# A helical minibinder against a VapC45 protein

Our starting design is a helical minibinder of 91 residues, rich in lysine and arginine, and modelling finds no reliable way to seat it on its target. That target is a bacterial VapC45 PIN-like domain-containing protein, possibly just one domain of it.

Target sequence: MRILLDECAPRPLKRELADYEVCTVVEMGWSGKKNGELLRLMSQEGFTILLTTDQNLRYQQNLQQAGVAVIVLVATSNKLSDLLPLMPDACSVLDKVSPGEVIEVGGS

Starting binder: MDLLILLLVAVYVVIYAMKAGKYTPEVRKRVRRLRKALKKKGLSFYELRKIFKKMPERKKKIVRKEVDKVKKGKEDYNKVIDKAIEELEKQ

Folding the sequences together gives this model.
Amino acid sequence: MRILLDECAPRPLKRELADYEVCTVVEMGWSGKKNGELLRLMSQEGFTILLTTDQNLRYQQNLQQAGVAVIVLVATSNKLSDLLPLMPDACSVLDKVSPGEVIEVGGS
Amino acid sequence: MDLLILLLVAVYVVIYAMKAGKYTPEVRKRVRRLRKALKKKGLSFYELRKIFKKMPERKKKIVRKEVDKVKKGKEDYNKVIDKAIEELEKQ
């Protein structure tokens, strides 16, 4: 299982995913990739999980074909202190998500 | 202490440590172990938080009172996490 961490999420979140192979959008050189291009690159490089803070679900139509599931971290802000408490919940759903699913973690 | 209450206290103590800047490498190691022990029992932080939200207010107050002891320095959060792991591993 390879996890792609969205560029808007703080890099230190990778520490909470030590049991998994994790890369950031920035590390892959994929900053600013639009819509389906990111999903195509994810499919090509074997990424099956996108971990993001973007609550806009514009990726839904292509997720199944790309073999990608999306986990959305829903917090008050993108600060590490607000996102970090969601990471155990995010890890809990990693084994349960299927391609095409969008699962929100957090939100109250 | 009831096992469910202990697990909920451990979960919310972990959340406190993360928000309060007390999430040391030692706590992170314990959190990974707790998460794995819960997984073996078909449980998760996610499921436990959902259970807590549906609990009667009386029981929620019990959990909050125990978490407050840790916040005020009257109880060691590492001991609470370790106790939860220990009880899960007995099963």

All structures and effects here are computed, and none comes from experiment. Each round edits the parent, meaning the best binder so far, and is judged against it.

## Helix 5

Q: In round 1, should Tyr77Pro be avoided?

A: No, it boosts predicted binding, and the variant becomes the parent. The binder now has a credible placement, yet Pro77, in helix 5, makes no lasting contact with the target. Proline restricts the backbone and could influence how the helices arrange themselves, but the contacts do not explain the gain.

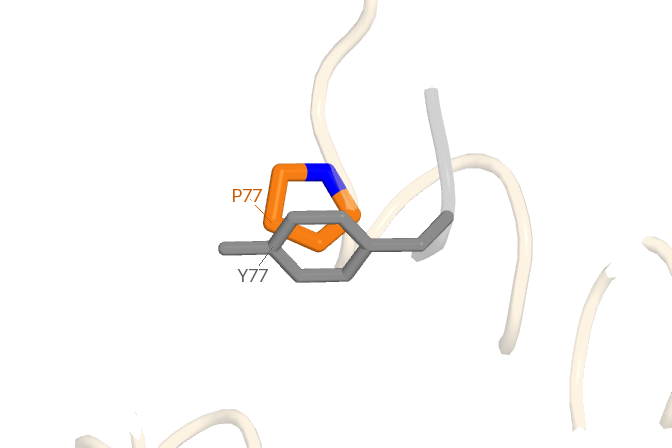
Tyr77Pro, with no target residue near enough to draw; close-ups show the old side chain in gray, the new one in orange and target residues in blue. Each close-up shows one of several predicted models, with close polar atoms joined by dashes; the description keeps to bonds found in a majority of the models.

## The polar contacts of helices 2 and 3

Q: In round 2, is Arg28Met/Arg49Met harmful or helpful to the complex?

A: Very harmful, by prediction, and the parent stays. Arg28 in helix 2 lies against the target's Arg15 and Glu16, despite sharing a charge with the former. Arg49 in helix 3 forms a salt bridge with the target's Asp89. With methionine at both positions, the binder has no dependable placement. Losing positive charge beside acidic residues may outweigh any relief from repulsion, though we cannot tell which edit matters more.

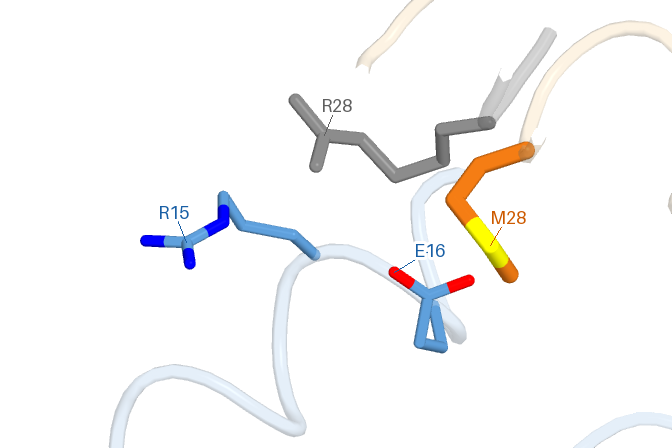
Arg28Met beside the target's Arg15 and Glu16.

Q: In round 3, is the interaction likely to be reinforced by Tyr46Lys?

A: Yes, it is predicted to be reinforced, and Lys46 is carried forward. This helix 3 position makes a backbone hydrogen bond to the target's Asp89 both before and after, so the contacts leave the gain unexplained. A positive side chain may simply suit the acidic neighbourhood.

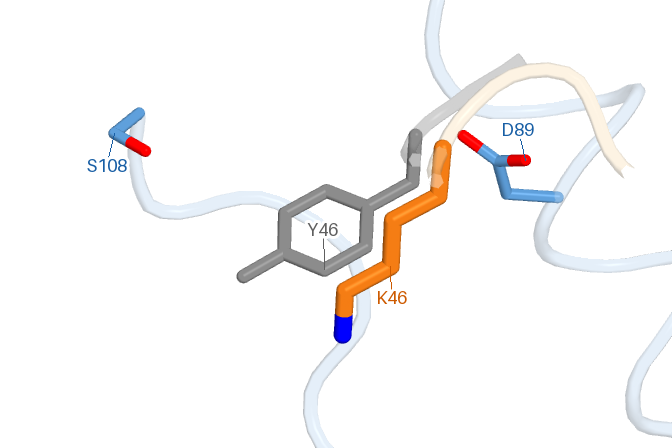
Tyr46Lys with the target's Asp89 and Ser108.

Q: In round 4, suppose Ala17Val/Lys39Gln were present. Would the binder become poorer?

A: No, the model makes it a better one, and both edits join the parent. Position 17 in helix 1 has no steady target contact as either residue. In helix 2, Lys39 gives up a salt bridge with the target's Asp95, while Gln39 rests against the target's Ser92 and hydrogen bonds to its backbone, a natural job for an amide. The binder's Arg32 and Arg35 also lose their salt bridges to the target's Asp19. A design can therefore improve while shedding charge pairs, although neither edit can claim the credit alone.

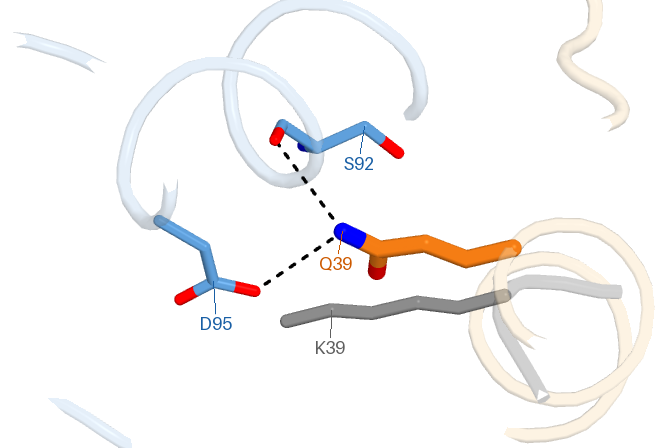
Lys39Gln with the target's Ser92 and Asp95.

Q: In round 5, should Ser44His be avoided?

A: Not necessarily; its computed effect is about neutral, and the parent keeps serine. Ser44, in the loop before helix 3, only grazes the target's Asp89. Histidine brushes the target's Ser92 as well, but such glancing contact apparently adds little.

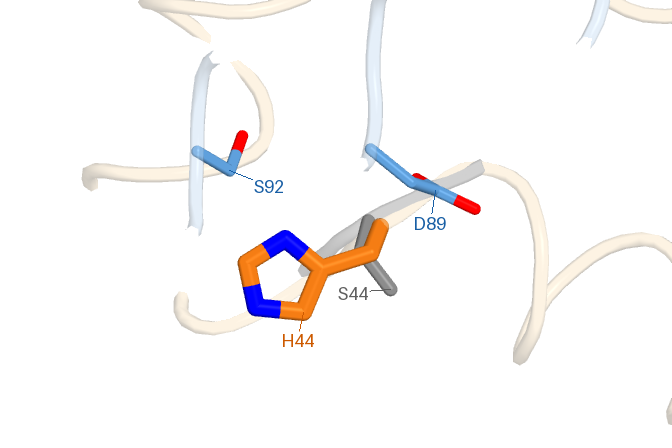
Ser44His near the target's Asp89 and Ser92.

## The aromatic positions

Q: In round 6, does Tyr23Phe/Phe45Leu help or harm the complex?

A: It does great harm in the prediction, and we discard it. Tyr23, in the loop after helix 1, hydrogen bonds to the target's Glu16 and sits against both that residue and the target's Leu84. Phe45 in helix 3 covers the target's Pro88 and makes a backbone hydrogen bond to its Asp89. The edits look conservative, yet the variant finds no convincing position. Either the missing hydroxyl or the missing ring could be responsible.

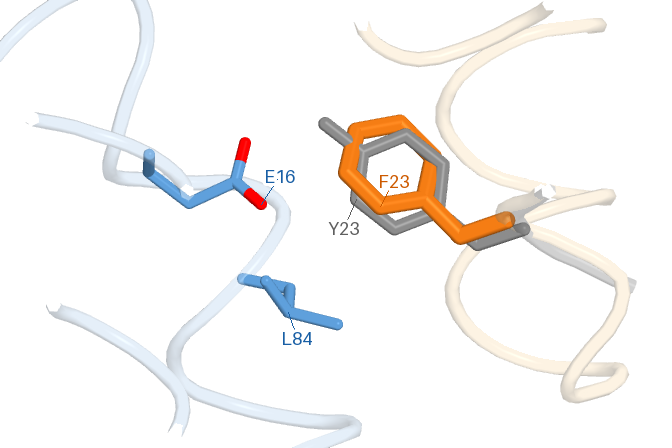
Tyr23Phe, overlaid on the parent's pose, with the target's Glu16 and Leu84.

Q: In round 7, is Lys36Glu/Phe45Arg likely to reinforce the interaction?

A: No, it is expected to undermine it severely, so the parent stands. Lys36 in helix 2 pairs with the target's Asp19, which glutamate would tend to repel. Arginine at 45 puts a charge where a nonpolar ring meets the target's Pro88. The model can no longer place the binder with confidence, and either change is a plausible cause.

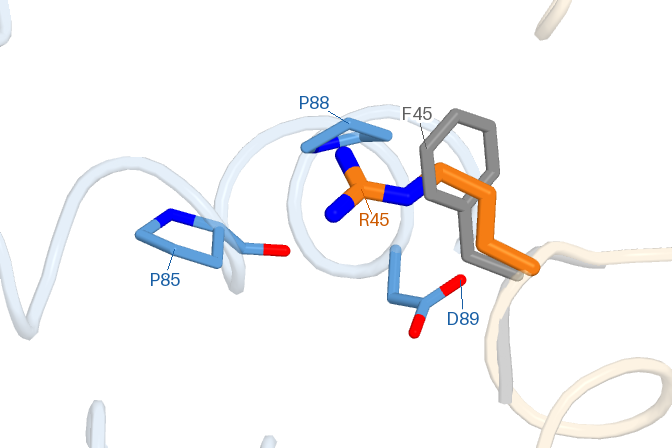
Phe45Arg, overlaid on the parent's pose, with the target's Pro85, Pro88 and Asp89.

Q: In round 8, suppose Phe45Ile were present. Would we have a poorer binder?

A: Yes, a far poorer one by prediction, and Phe45 remains. Isoleucine still leans on the target's Pro88, keeps the backbone hydrogen bond to its Asp89 and even packs against that aspartate, so the contacts alone do not account for the drop. Aromatic rings often stack well on proline, and leucine, arginine and isoleucine all lack that flat face. This single edit suggests that being hydrophobic is not enough here.

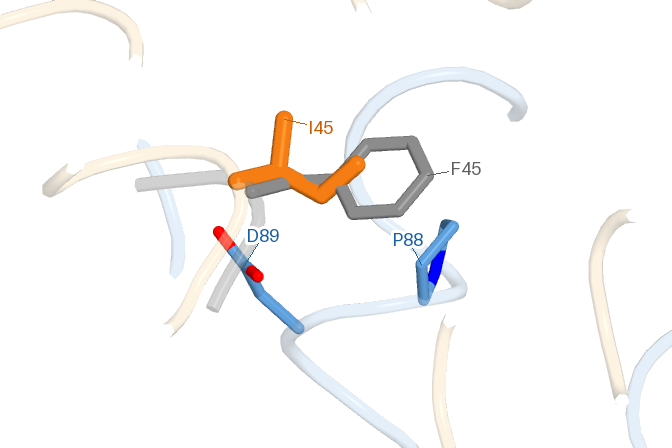
Phe45Ile with the target's Pro88 and Asp89.

Q: In round 9, should Tyr23Leu be avoided?

A: Yes, predicted binding drops sharply, and the edit is dropped. Leucine offers neither tyrosine's hydrogen bond to the target's Glu16 nor its broad ring against the target's Leu84, and no trustworthy pose survives. Position 23 thus matters in its own right, though this round cannot separate ring from hydroxyl.

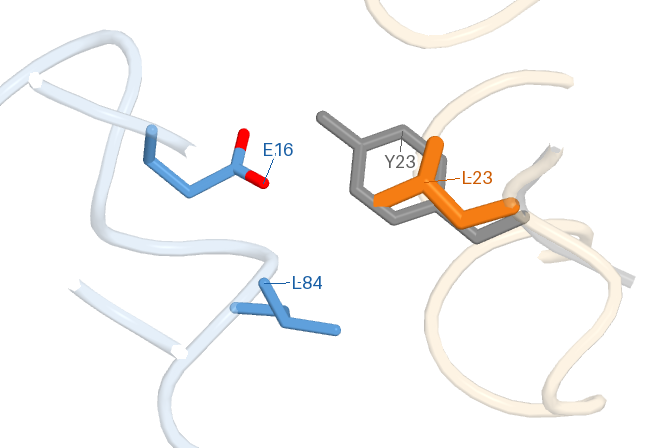
Tyr23Leu, overlaid on the parent's pose, with the target's Glu16 and Leu84.

Q: In round 10, is Tyr23Trp/Arg32Glu harmful or helpful?

A: Strongly harmful in the model, so the parent is unchanged. Arg32 in helix 2 only skims the target's Ala18 and Asp19, but glutamate would bring like charge toward that aspartate. Tryptophan is bulkier than tyrosine and has its hydrogen bond donor in a different place. The binder again lacks a reliable placement. All three replacements at 23 lack the hydroxyl, which points to the bond with the target's Glu16, although two come with a second edit.

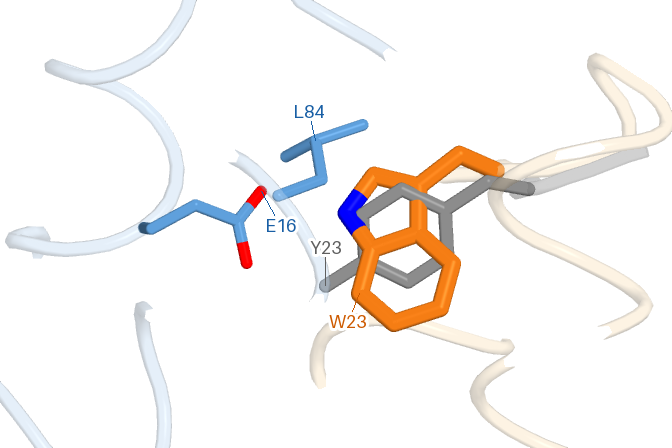
Tyr23Trp, overlaid on the parent's pose, with the target's Glu16 and Leu84.

## Around the target's Pro85 and Pro88

Q: In round 11, is the interaction likely to be reinforced by Met18Ala?

A: No, it is predicted to weaken, and we keep methionine. From helix 1, Met18 spreads across the target's Leu84, Pro85 and Pro88, whereas alanine reaches only Pro85. Elsewhere, the binder's Arg49 regains a salt bridge with the target's Asp89, and the binder's Gln39 leaves the target's Ser92. The likeliest cost is the uncovered nonpolar surface.

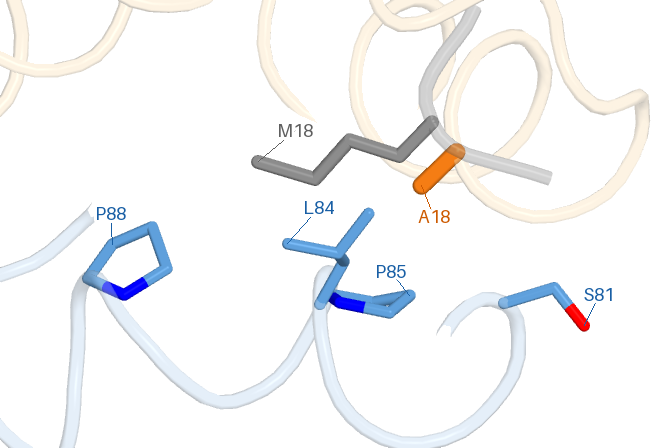
Met18Ala with the target's Ser81, Leu84, Pro85 and Pro88.

Q: In round 12, suppose Met18Arg/Arg35Tyr were present. Would the binder be poorer?

A: Yes, much poorer as modelled, and neither edit is kept. Arginine at 18 brings charge to the nonpolar patch that methionine covers. Arg35 in helix 2 lies along the target's Pro88 and Cys91, where a rigid tyrosine may fit badly. The variant has no settled placement, and the blame cannot be divided.

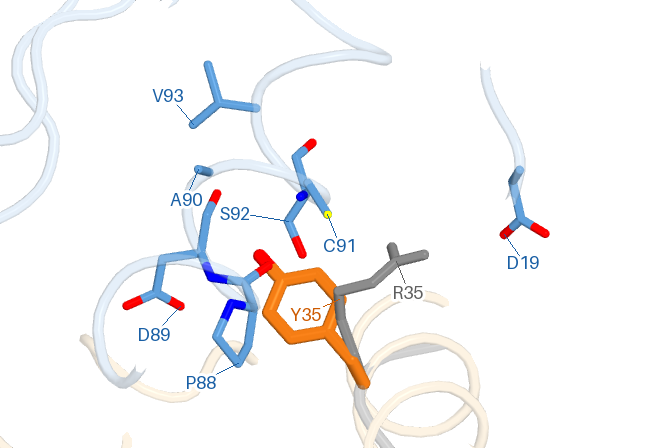
Arg35Tyr, overlaid on the parent's pose, with target residues including Asp19, Pro88, Cys91 and Ser92.

Q: In round 13, should Arg35Met/Gln39Lys be avoided?

A: Yes, computed binding falls a long way, and the parent stays. Met35 preserves the packing against the target's Pro88 and Cys91. Lys39 swaps contact with the target's Ser92 for the old salt bridge to its Asp95. The binder's Arg49 also pairs with the target's Asp89, but the binder's Phe45 loses its backbone hydrogen bond there. Perhaps the binder shifts unfavorably, though neither edit is isolated. Once more, extra salt bridges do not guarantee improvement.

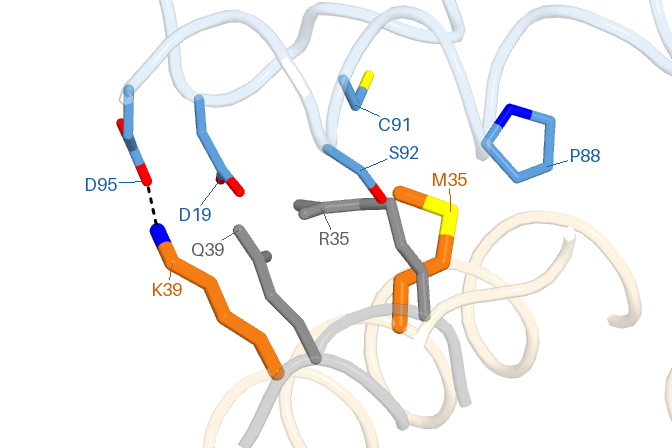
Arg35Met/Gln39Lys with the target's Asp19, Pro88, Cys91, Ser92 and Asp95.

Q: In round 14, does Arg32Asn/Lys46Leu harm or help the complex?

A: It harms the predicted complex and is set aside. Asn32 only grazes the target's Asp19. Leu46 keeps the backbone hydrogen bond to the target's Asp89 and adds packing against it and the target's Val105 and Gly106. The binder's Val31 and Arg35 gain contact with the target's Pro88 and Ser92, respectively, and its Arg28 moves away from the like charge of the target's Arg15. However, the binder's Lys19 comes off the target's Pro85, and its Lys36 loses the salt bridge to the target's Asp19. Those losses, along with the reduced positive charge, may outweigh the gains.

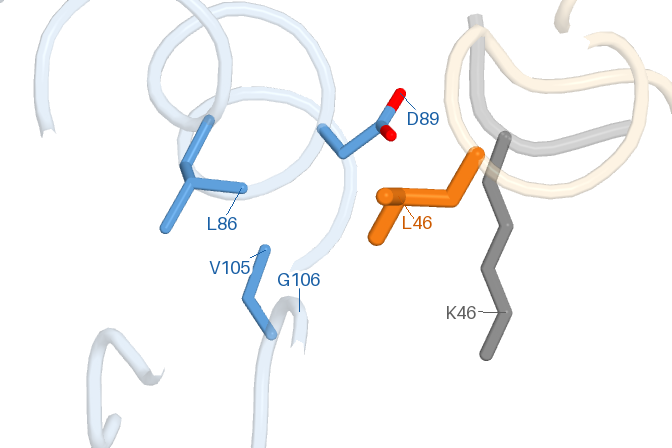
Lys46Leu with the target's Leu86, Asp89, Val105 and Gly106.

Q: In round 15, is Ile15Trp likely to reinforce the interaction?

A: No, predicted binding is left much as it is, and Ile15 stays. In helix 1, tryptophan turns a faint touch on the target's Pro85 into real packing. The binder's Arg49 gains its bridge to the target's Asp89 while its Gln39 leaves the target's Ser92, so the changes may cancel. The same exchange accompanies Met18Ala, which supports blaming that variant's decline on lost packing.

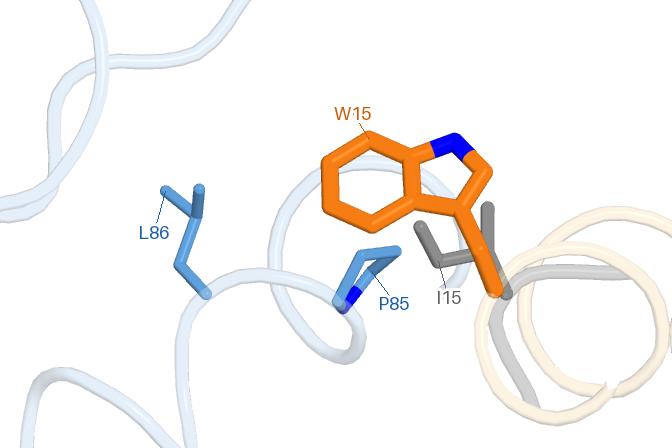
Ile15Trp with the target's Pro85 and Leu86.

Q: In round 16, suppose Val31Pro were present. Would the binder become poorer?

A: Yes, far poorer by prediction, and valine is retained. Val31 makes only slight contact with the target's Pro88, yet with proline the binder has no credible pose. Proline lacks the backbone NH that a helix relies on, so it probably distorts helix 2, which carries several contacting residues.

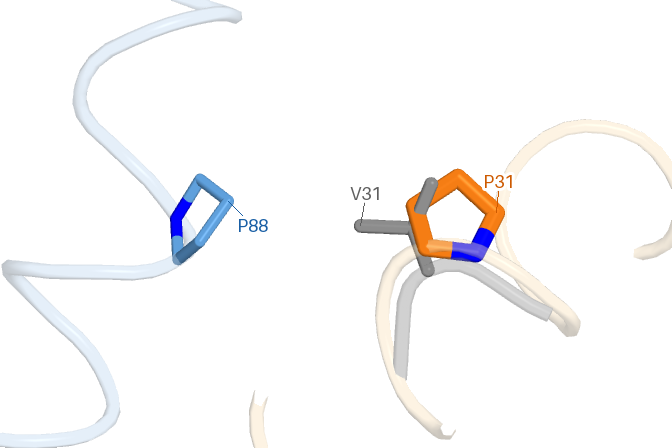
Val31Pro, overlaid on the parent's pose, with the target's Pro88.

## What this target wants

The best design is the parent from round 4, carrying Ala17Val/Lys39Gln/Tyr46Lys/Tyr77Pro. It is predicted to bind far better than the start, with a confidently modelled interface.

Final binder: MDLLILLLVAVYVVIYVMKAGKYTPEVRKRVRRLRKALQKKGLSFKELRKIFKKMPERKKKIVRKEVDKVKKGKEDPNKVIDKAIEELEKQ

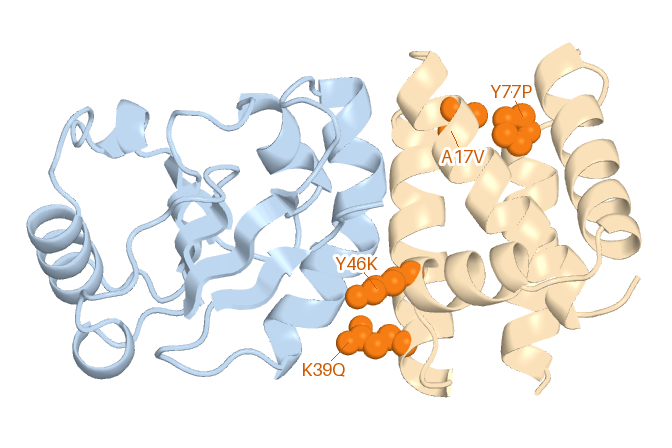
The whole final complex, with the target in pale blue, the binder in pale orange and side chains that differ from the start as orange spheres.

The predictions favor nonpolar cover for the target's Leu84, Pro85 and Pro88, supplied by a long side chain at binder position 18 and an aromatic ring at 45. They also favor tyrosine at 23, where it can both pack and hydrogen bond to the target's Glu16. Single edits support all three choices.

Around this core, they favor positive side chains facing the target's acids: the binder's Lys19 pairs with Asp82, its Arg28 with Glu16 and its Lys36 with Asp19. The binder's Arg35 lies on the target's Pro88 and Cys91, and its Gln39 meets the target's Ser92. These roles are less certain, since none is tested alone. Binder positions 45 and 46 hold the target's Asp89 through backbone hydrogen bonds, with lysine preferred to tyrosine at 46. Pro77 also helps in the model, for reasons the contacts do not reveal.

The predictions argue against shrinking Met18, replacing Tyr23 or Phe45, or putting proline at 31 in helix 2, and more tentatively against stripping positive charge from the binding face. Extra bulk at 15 or 44 brings no clear computed benefit.